Biochemist: The target is a thioredoxin family protein from Neolewinella.

Target sequence: MSHLSEHKSLSDSSLNLWLNQSDQQLVLVVFKADWAGGVAILKGFIDKILIEMPGVQVYWVDVESNKDLSLSFGINQIPSIIMLRDHEVVDHINGILPRRKLSARMARHL

Starting binder: SEEEREAEEAVRRLFREHPSELAQLVAMGVREEGLSPAAAREKYIAEFAEELRQDPELFARVAAARQ

The two are predicted to dock like this:
Amino acid sequence: MSHLSEHKSLSDSSLNLWLNQSDQQLVLVVFKADWAGGVAILKGFIDKILIEMPGVQVYWVDVESNKDLSLSFGINQIPSIIMLRDHEVVDHINGILPRRKLSARMARHL
Amino acid sequence: SEEEREAEEAVRRLFREHPSELAQLVAMGVREEGLSPAAAREKYIAEFAEELRQDPELFARVAAARQ
């Protein structure tokens, strides 16, 4: 059933997909929860950044639905960002940064 | 202005709910920009508040998402 794939828990197979994609472009894995106001700010910032920085892939991971993956990345603040490039974790941001600082961090790994 | 105060209050409320985020930003401002902790705190609050003022839909979401 096609809709079941949209709700599947993210796992090791998702990480392998993201690492493979990171050979072609910067990949952001953003850990969120529906209750966090900081997530709303971060989403707004990322949307603005992507207008000027196309070709960055962003994946949103709900920590309540993906606890094992969140633990594996050491996620202890919501939101948090993991950046992947060339099959490596190249950055880890806990919480939110000012938009221009976030943009500069992302630009380092294009 | 009232809009400036509302945006700043929304940001201050956000950081009350997530105090470690503000602490990390303050440490960054002290380390990277040579600011006093108080100056760094006010700088980042003002910076985030300005972002909310420039994006009314984001502002509304942040204001509604608290608690």

Structural biologist: Every structure here is computed, and every statement about binding is a prediction from a modeled interface, not a measurement.

Biochemist: What happens with tyrosine in place of the binder's Glu47, in helix 3?

Structural biologist: Predicted binding is essentially unchanged, so the starting design remains the incumbent, the best so far. Like glutamate, tyrosine rests against the target's Pro98. It adds a hydrogen bond to the backbone of target Arg99, but binder Glu33 loses its salt bridge to target Lys101, perhaps offsetting the gain.

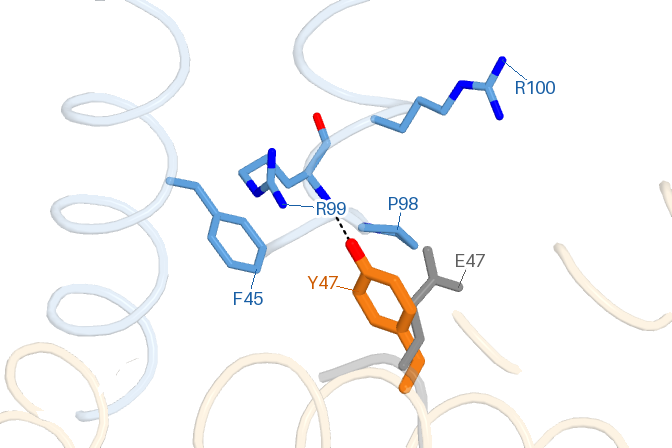
Tyrosine in place of Glu47 near target Pro98 and Arg99, with the old side chain gray, the new one orange and target residues blue. In every panel, a dashed line is a polar contact in that particular model; only those that persist from model to model count as bonds in the text.

Biochemist: And tyrosine in place of Leu25, in helix 2?

Structural biologist: That is predicted to weaken binding sharply. Leucine only grazes the target's Ile96, Leu97 and Pro98. With tyrosine, no reliable bound arrangement emerges, so crowding by the ring is only a guess.

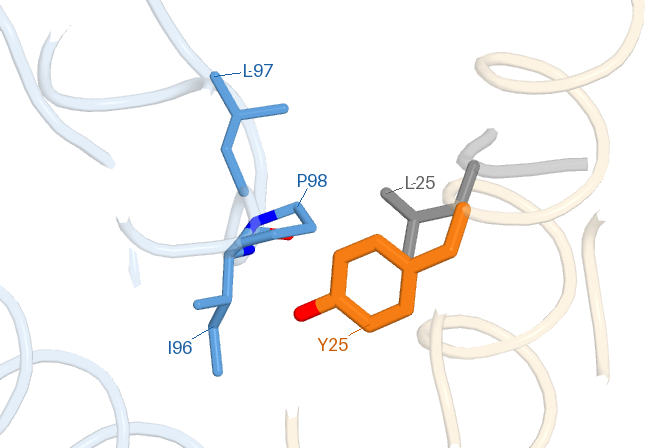
Tyrosine in place of Leu25, with target Ile96, Leu97 and Pro98.

Biochemist: What about glutamine in place of Leu25?

Structural biologist: It too is predicted to weaken binding greatly. Glutamine contacts target Ile96 and Leu97 and hydrogen-bonds to the backbone of Asn94. However, binder Met28 leaves target Leu97 and Lys101, and binder Lys43 approaches the like-charged Lys101. The polar group seems to shift the interface unfavorably.

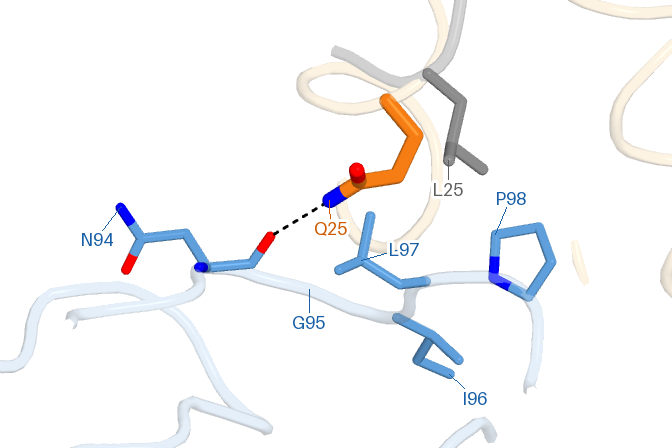
Glutamine in place of Leu25, with target Asn94, Ile96 and Leu97.

Biochemist: In helix 4, how does methionine in place of Leu58 fare?

Structural biologist: This substitution is predicted to strengthen binding, and the candidate becomes the incumbent. Leucine lies against the target's Gly44, while methionine also reaches Ile41 and Phe45. Its longer, flexible chain probably covers this hydrophobic helix face better, outweighing the loss of binder Glu33's salt bridge.

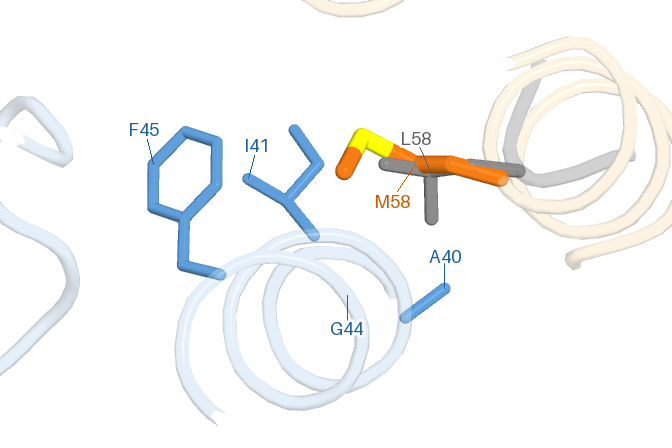
Methionine in place of Leu58, with target Ile41, Gly44 and Phe45.

Biochemist: With Met58 carried forward, what does isoleucine in place of Leu25 do?

Structural biologist: It is predicted to weaken binding. Isoleucine sits more firmly on target Ile96, but binder His18 loses its hydrogen bond to the backbone of target Gly37. Since even an isomer falls short, leucine's particular shape may matter.

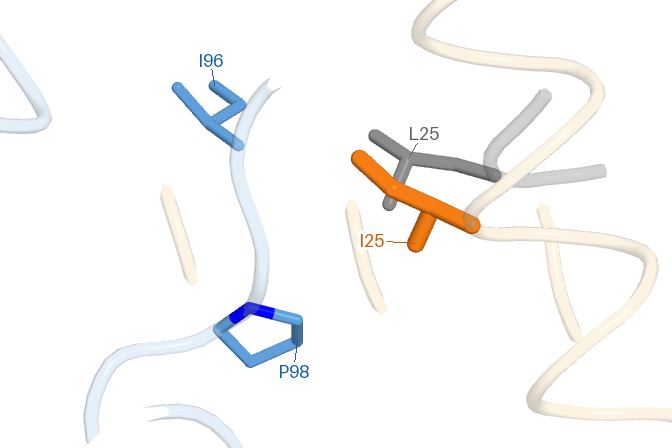
Isoleucine in place of Leu25, with target Ile96 and Pro98.

Biochemist: And phenylalanine in place of Leu52, in helix 3?

Structural biologist: The prediction is much weaker binding. Leucine just brushes target Ile41, whereas phenylalanine presses against it, and binder His18 again loses its hydrogen bond. The bulkier ring may disturb the surrounding fit.

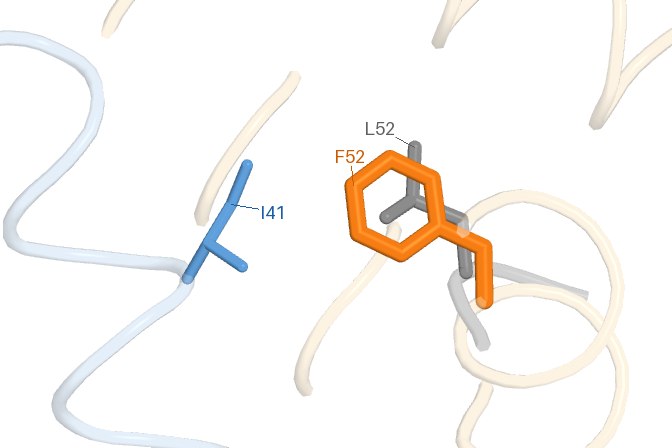
Phenylalanine in place of Leu52, with target Ile41.

Biochemist: What comes of proline in place of Arg61, in helix 4?

Structural biologist: Binding is predicted to weaken. The change removes a positive charge near target Lys43 and adds contact with Ala40, which sounds helpful. But proline lacks the backbone hydrogen that helices rely on, so it may strain the binder.

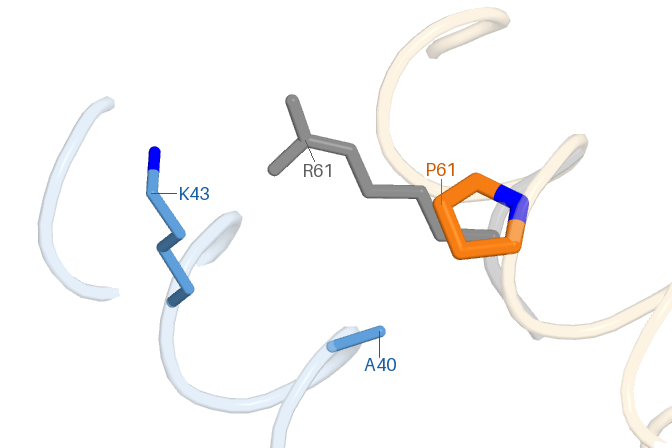
Proline in place of Arg61, with target Ala40 and Lys43.

Biochemist: How about tyrosine in place of Glu51, in helix 3?

Structural biologist: This candidate is predicted to bind more weakly. Glutamate lies against the target's Phe45 and Arg99 and forms salt bridges with Lys48 and Arg99. Tyrosine keeps the packing and hydrogen-bonds to Arg99's backbone, which apparently cannot replace the charge pairing.

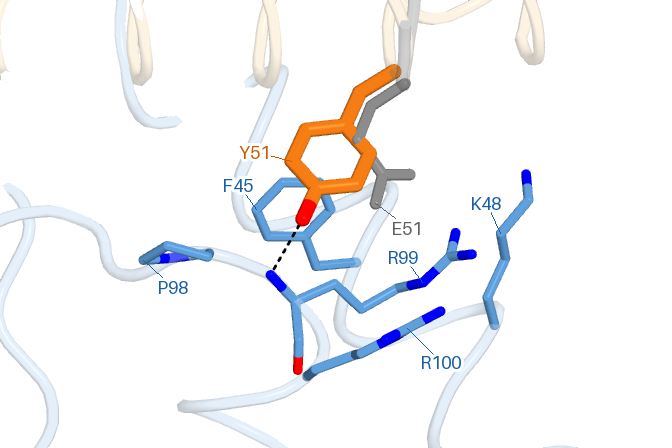
Tyrosine in place of Glu51, with target Phe45, Lys48 and Arg99.

Biochemist: And tyrosine in place of Asp55, in the following loop?

Structural biologist: That is predicted to weaken binding substantially. Tyrosine still touches target Lys48 but cannot form aspartate's salt bridge, and binder Met58 comes away from target Gly44 and Phase45's ring. The acid may help seat the neighboring helix.

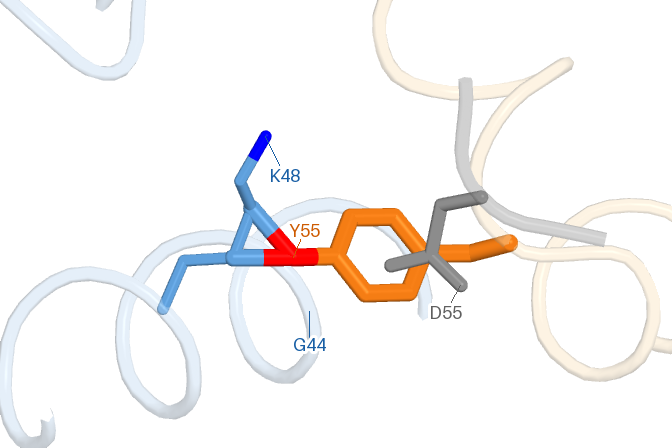
Tyrosine in place of Asp55, with target Gly44 and Lys48.

Biochemist: What does serine in place of Leu52 give?

Structural biologist: A large drop in predicted binding. Leucine's light touch on target Ile41 disappears, as does the salt bridge from binder Asp55 to target Lys48. With both serine and phenylalanine faring poorly, I infer that a medium-sized hydrophobic residue here supports its neighbors.

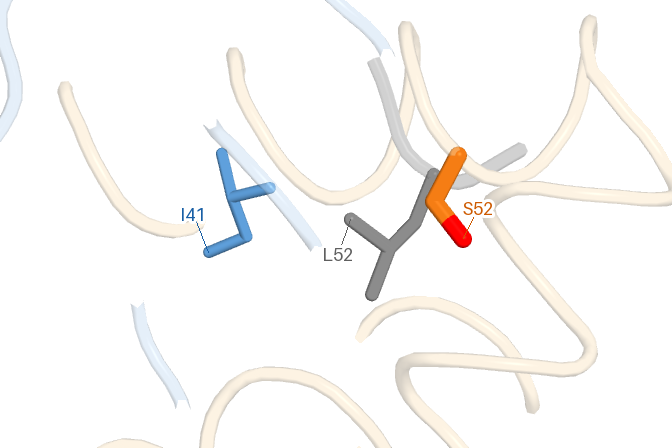
Serine in place of Leu52, with target Ile41.

Biochemist: Also in helix 3, what about tyrosine in place of Phe48?

Structural biologist: It is predicted to weaken binding markedly. Phenylalanine nestles among the target's Ile41, Phe45, Ile96, Leu97 and Pro98. Tyrosine keeps most of that, exchanging packing on Leu97 for a hydrogen bond to its backbone. Burying a hydroxyl in this greasy site probably costs more than the bond repays.

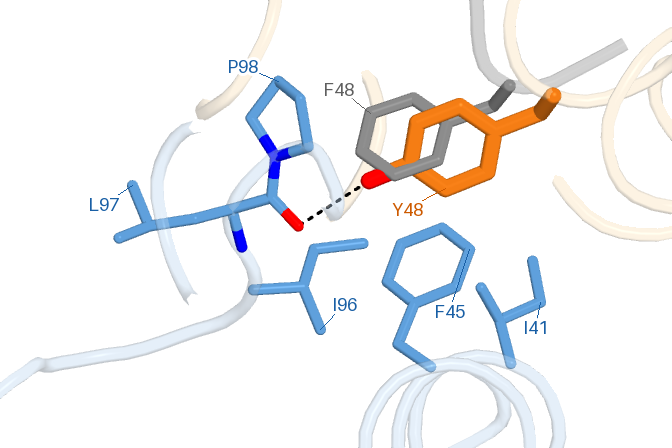
Tyrosine in place of Phe48, with target Ile41, Phe45, Ile96, Leu97 and Pro98.

Biochemist: And threonine in place of Phe48?

Structural biologist: Predicted binding again weakens greatly. Threonine reaches only target Ile41, giving up the rest of the hydrophobic cluster. The site appears to need a side chain that is both large and nonpolar.

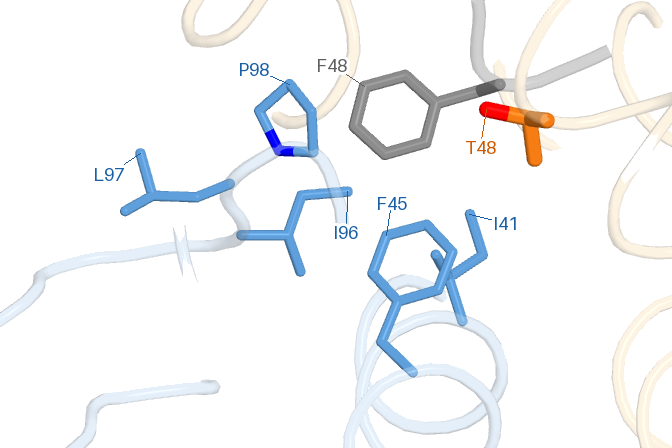
Threonine in place of Phe48, with target Ile41, Phe45, Ile96, Leu97 and Pro98.

Biochemist: One helical turn earlier, how does methionine in place of Tyr44 do?

Structural biologist: The substitution is predicted to weaken binding severely. Tyrosine rests on target Pro98, and aromatic rings often stack well against proline. That may be what is lost, though the methionine candidate yields no trustworthy placement to inspect.

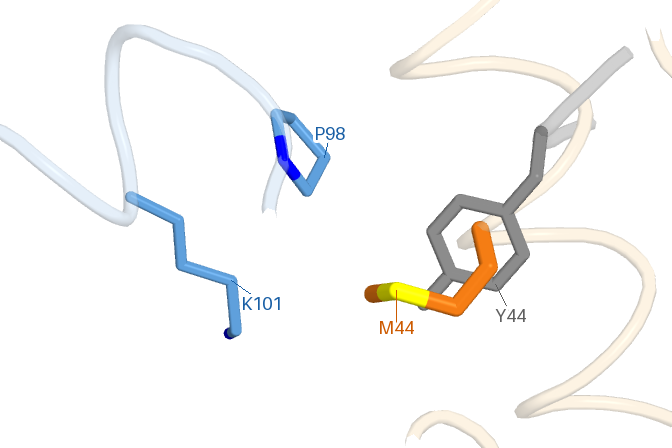
Methionine in place of Tyr44, with target Pro98 and Lys101.

Biochemist: What happens with glutamate in place of Ala65, in helix 4?

Structural biologist: It is predicted to strengthen binding, and joins Met58 in the new incumbent. Alanine makes no lasting contact, whereas glutamate reaches target Ala40 and hydrogen-bonds to its backbone. Ala40 lies near the start of a helix, where free backbone NH groups often suit a carboxylate. Binder Glu21 also gains a hydrogen bond to the backbone of target Ile96.

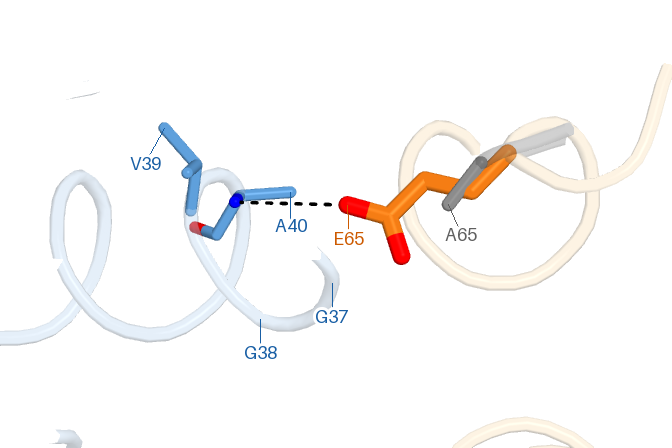
Glutamate in place of Ala65, with target Gly38, Val39 and Ala40.

Biochemist: And tyrosine in place of Glu32, in helix 2?

Structural biologist: Binding is predicted to weaken considerably. In the incumbent, this glutamate forms a salt bridge with target Lys101. Tyrosine finds no stable partner, so the charge pair seems to be lost without compensation.

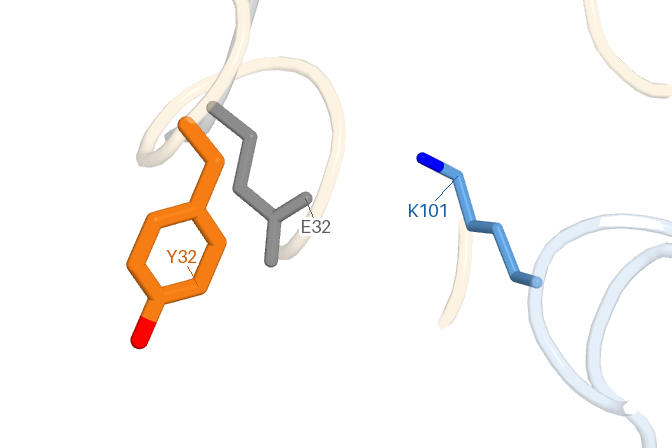
Tyrosine in place of Glu32, with target Lys101.

Biochemist: What about phenylalanine in place of Glu51?

Structural biologist: That is predicted to weaken binding steeply, and the complex cannot be modeled with confidence. Like tyrosine, phenylalanine has no charge to pair with target Lys48 and Arg99, which suggests that this position needs its acid.

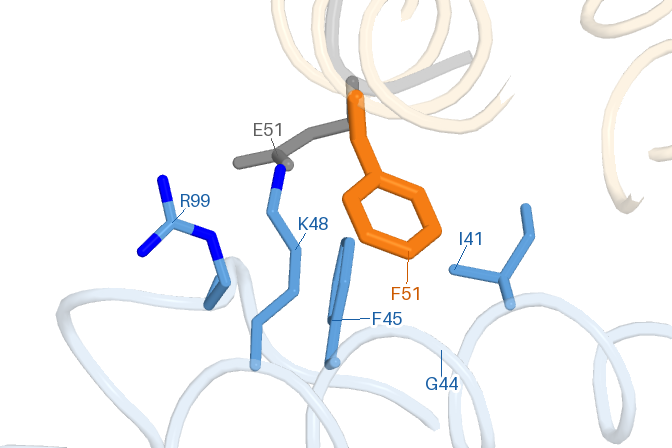
Phenylalanine in place of Glu51, laid onto the earlier design's pose, with target Phe45, Lys48 and Arg99.

Biochemist: How does leucine in place of Glu21, in helix 2, turn out?

Structural biologist: It is predicted to strengthen binding, making this candidate the incumbent. Glutamate contacts target Ile96 and hydrogen-bonds to its backbone, while leucine only skims Gly37, Gly38, Gln77, Pro79, Gly95 and Ile96. The contacts don't clearly explain the gain; possibly this largely nonpolar spot prefers an uncharged occupant.

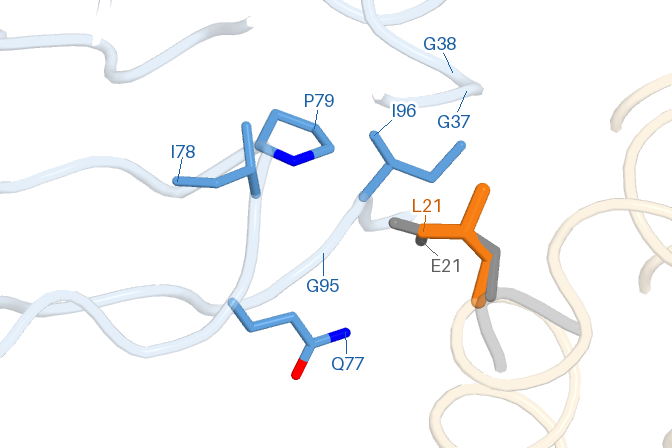
Leucine in place of Glu21, with target Gly37, Gly38, Gln77, Pro79, Gly95 and Ile96.

Biochemist: And methionine in place of Leu21?

Structural biologist: Methionine is predicted to weaken binding, so leucine stays. It settles on target Ile96 instead of lightly touching the wider surface. Hydrophobicity alone seems insufficient, and leucine's branched shape may fit better.

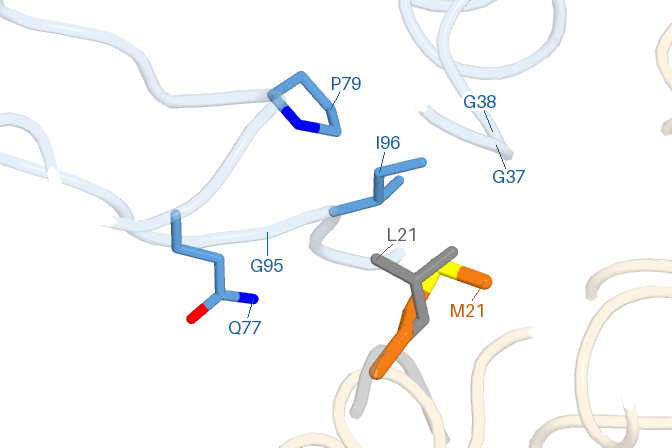
Methionine in place of Leu21, with target Gly37, Pro79, Gly95 and Ile96.

Biochemist: Which design comes out best overall?

Structural biologist: The one carrying Leu21, Met58 and Glu65. It is predicted to bind far more strongly than the starting design, with a confidently modeled interface, although Glu65's contact with target Ala40 is no longer evident.

Final binder: SEEEREAEEAVRRLFREHPSLLAQLVAMGVREEGLSPAAAREKYIAEFAEELRQDPEMFARVAAERQ

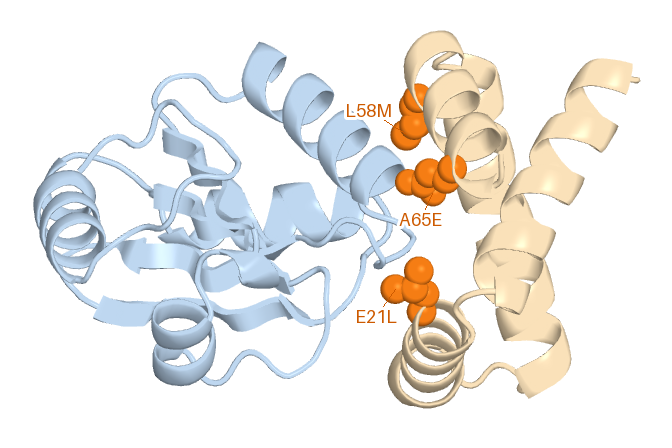
The whole final complex, with the target pale blue, the binder pale orange and the side chains that differ from the start as orange spheres.

Biochemist: So what does this target want from a binder?

Structural biologist: The predictions favor a closely fitted hydrophobic center. Binder Phe48 fills the site formed by the target's Ile41, Phe45, Ile96 and Pro98. Beside it, they favor an aromatic ring at binder position 44 against target Pro98, and methionine at 58 against target Ile41 and Phe45. Leucine does best at binder positions 21, 25 and 52, despite its light contacts.

Around that center, they favor acids: binder Glu51 facing target Lys48 and Arg99, Glu32 facing target Lys101, Asp55 near target Lys48, and Glu65 toward target Ala40. They disfavor aromatic rings replacing the acids at 32, 51 and 55, polar groups at 25 and 48, a much larger or smaller residue at 52, and proline at 61. An added hydrogen bond or closer contact does not by itself mean stronger predicted binding.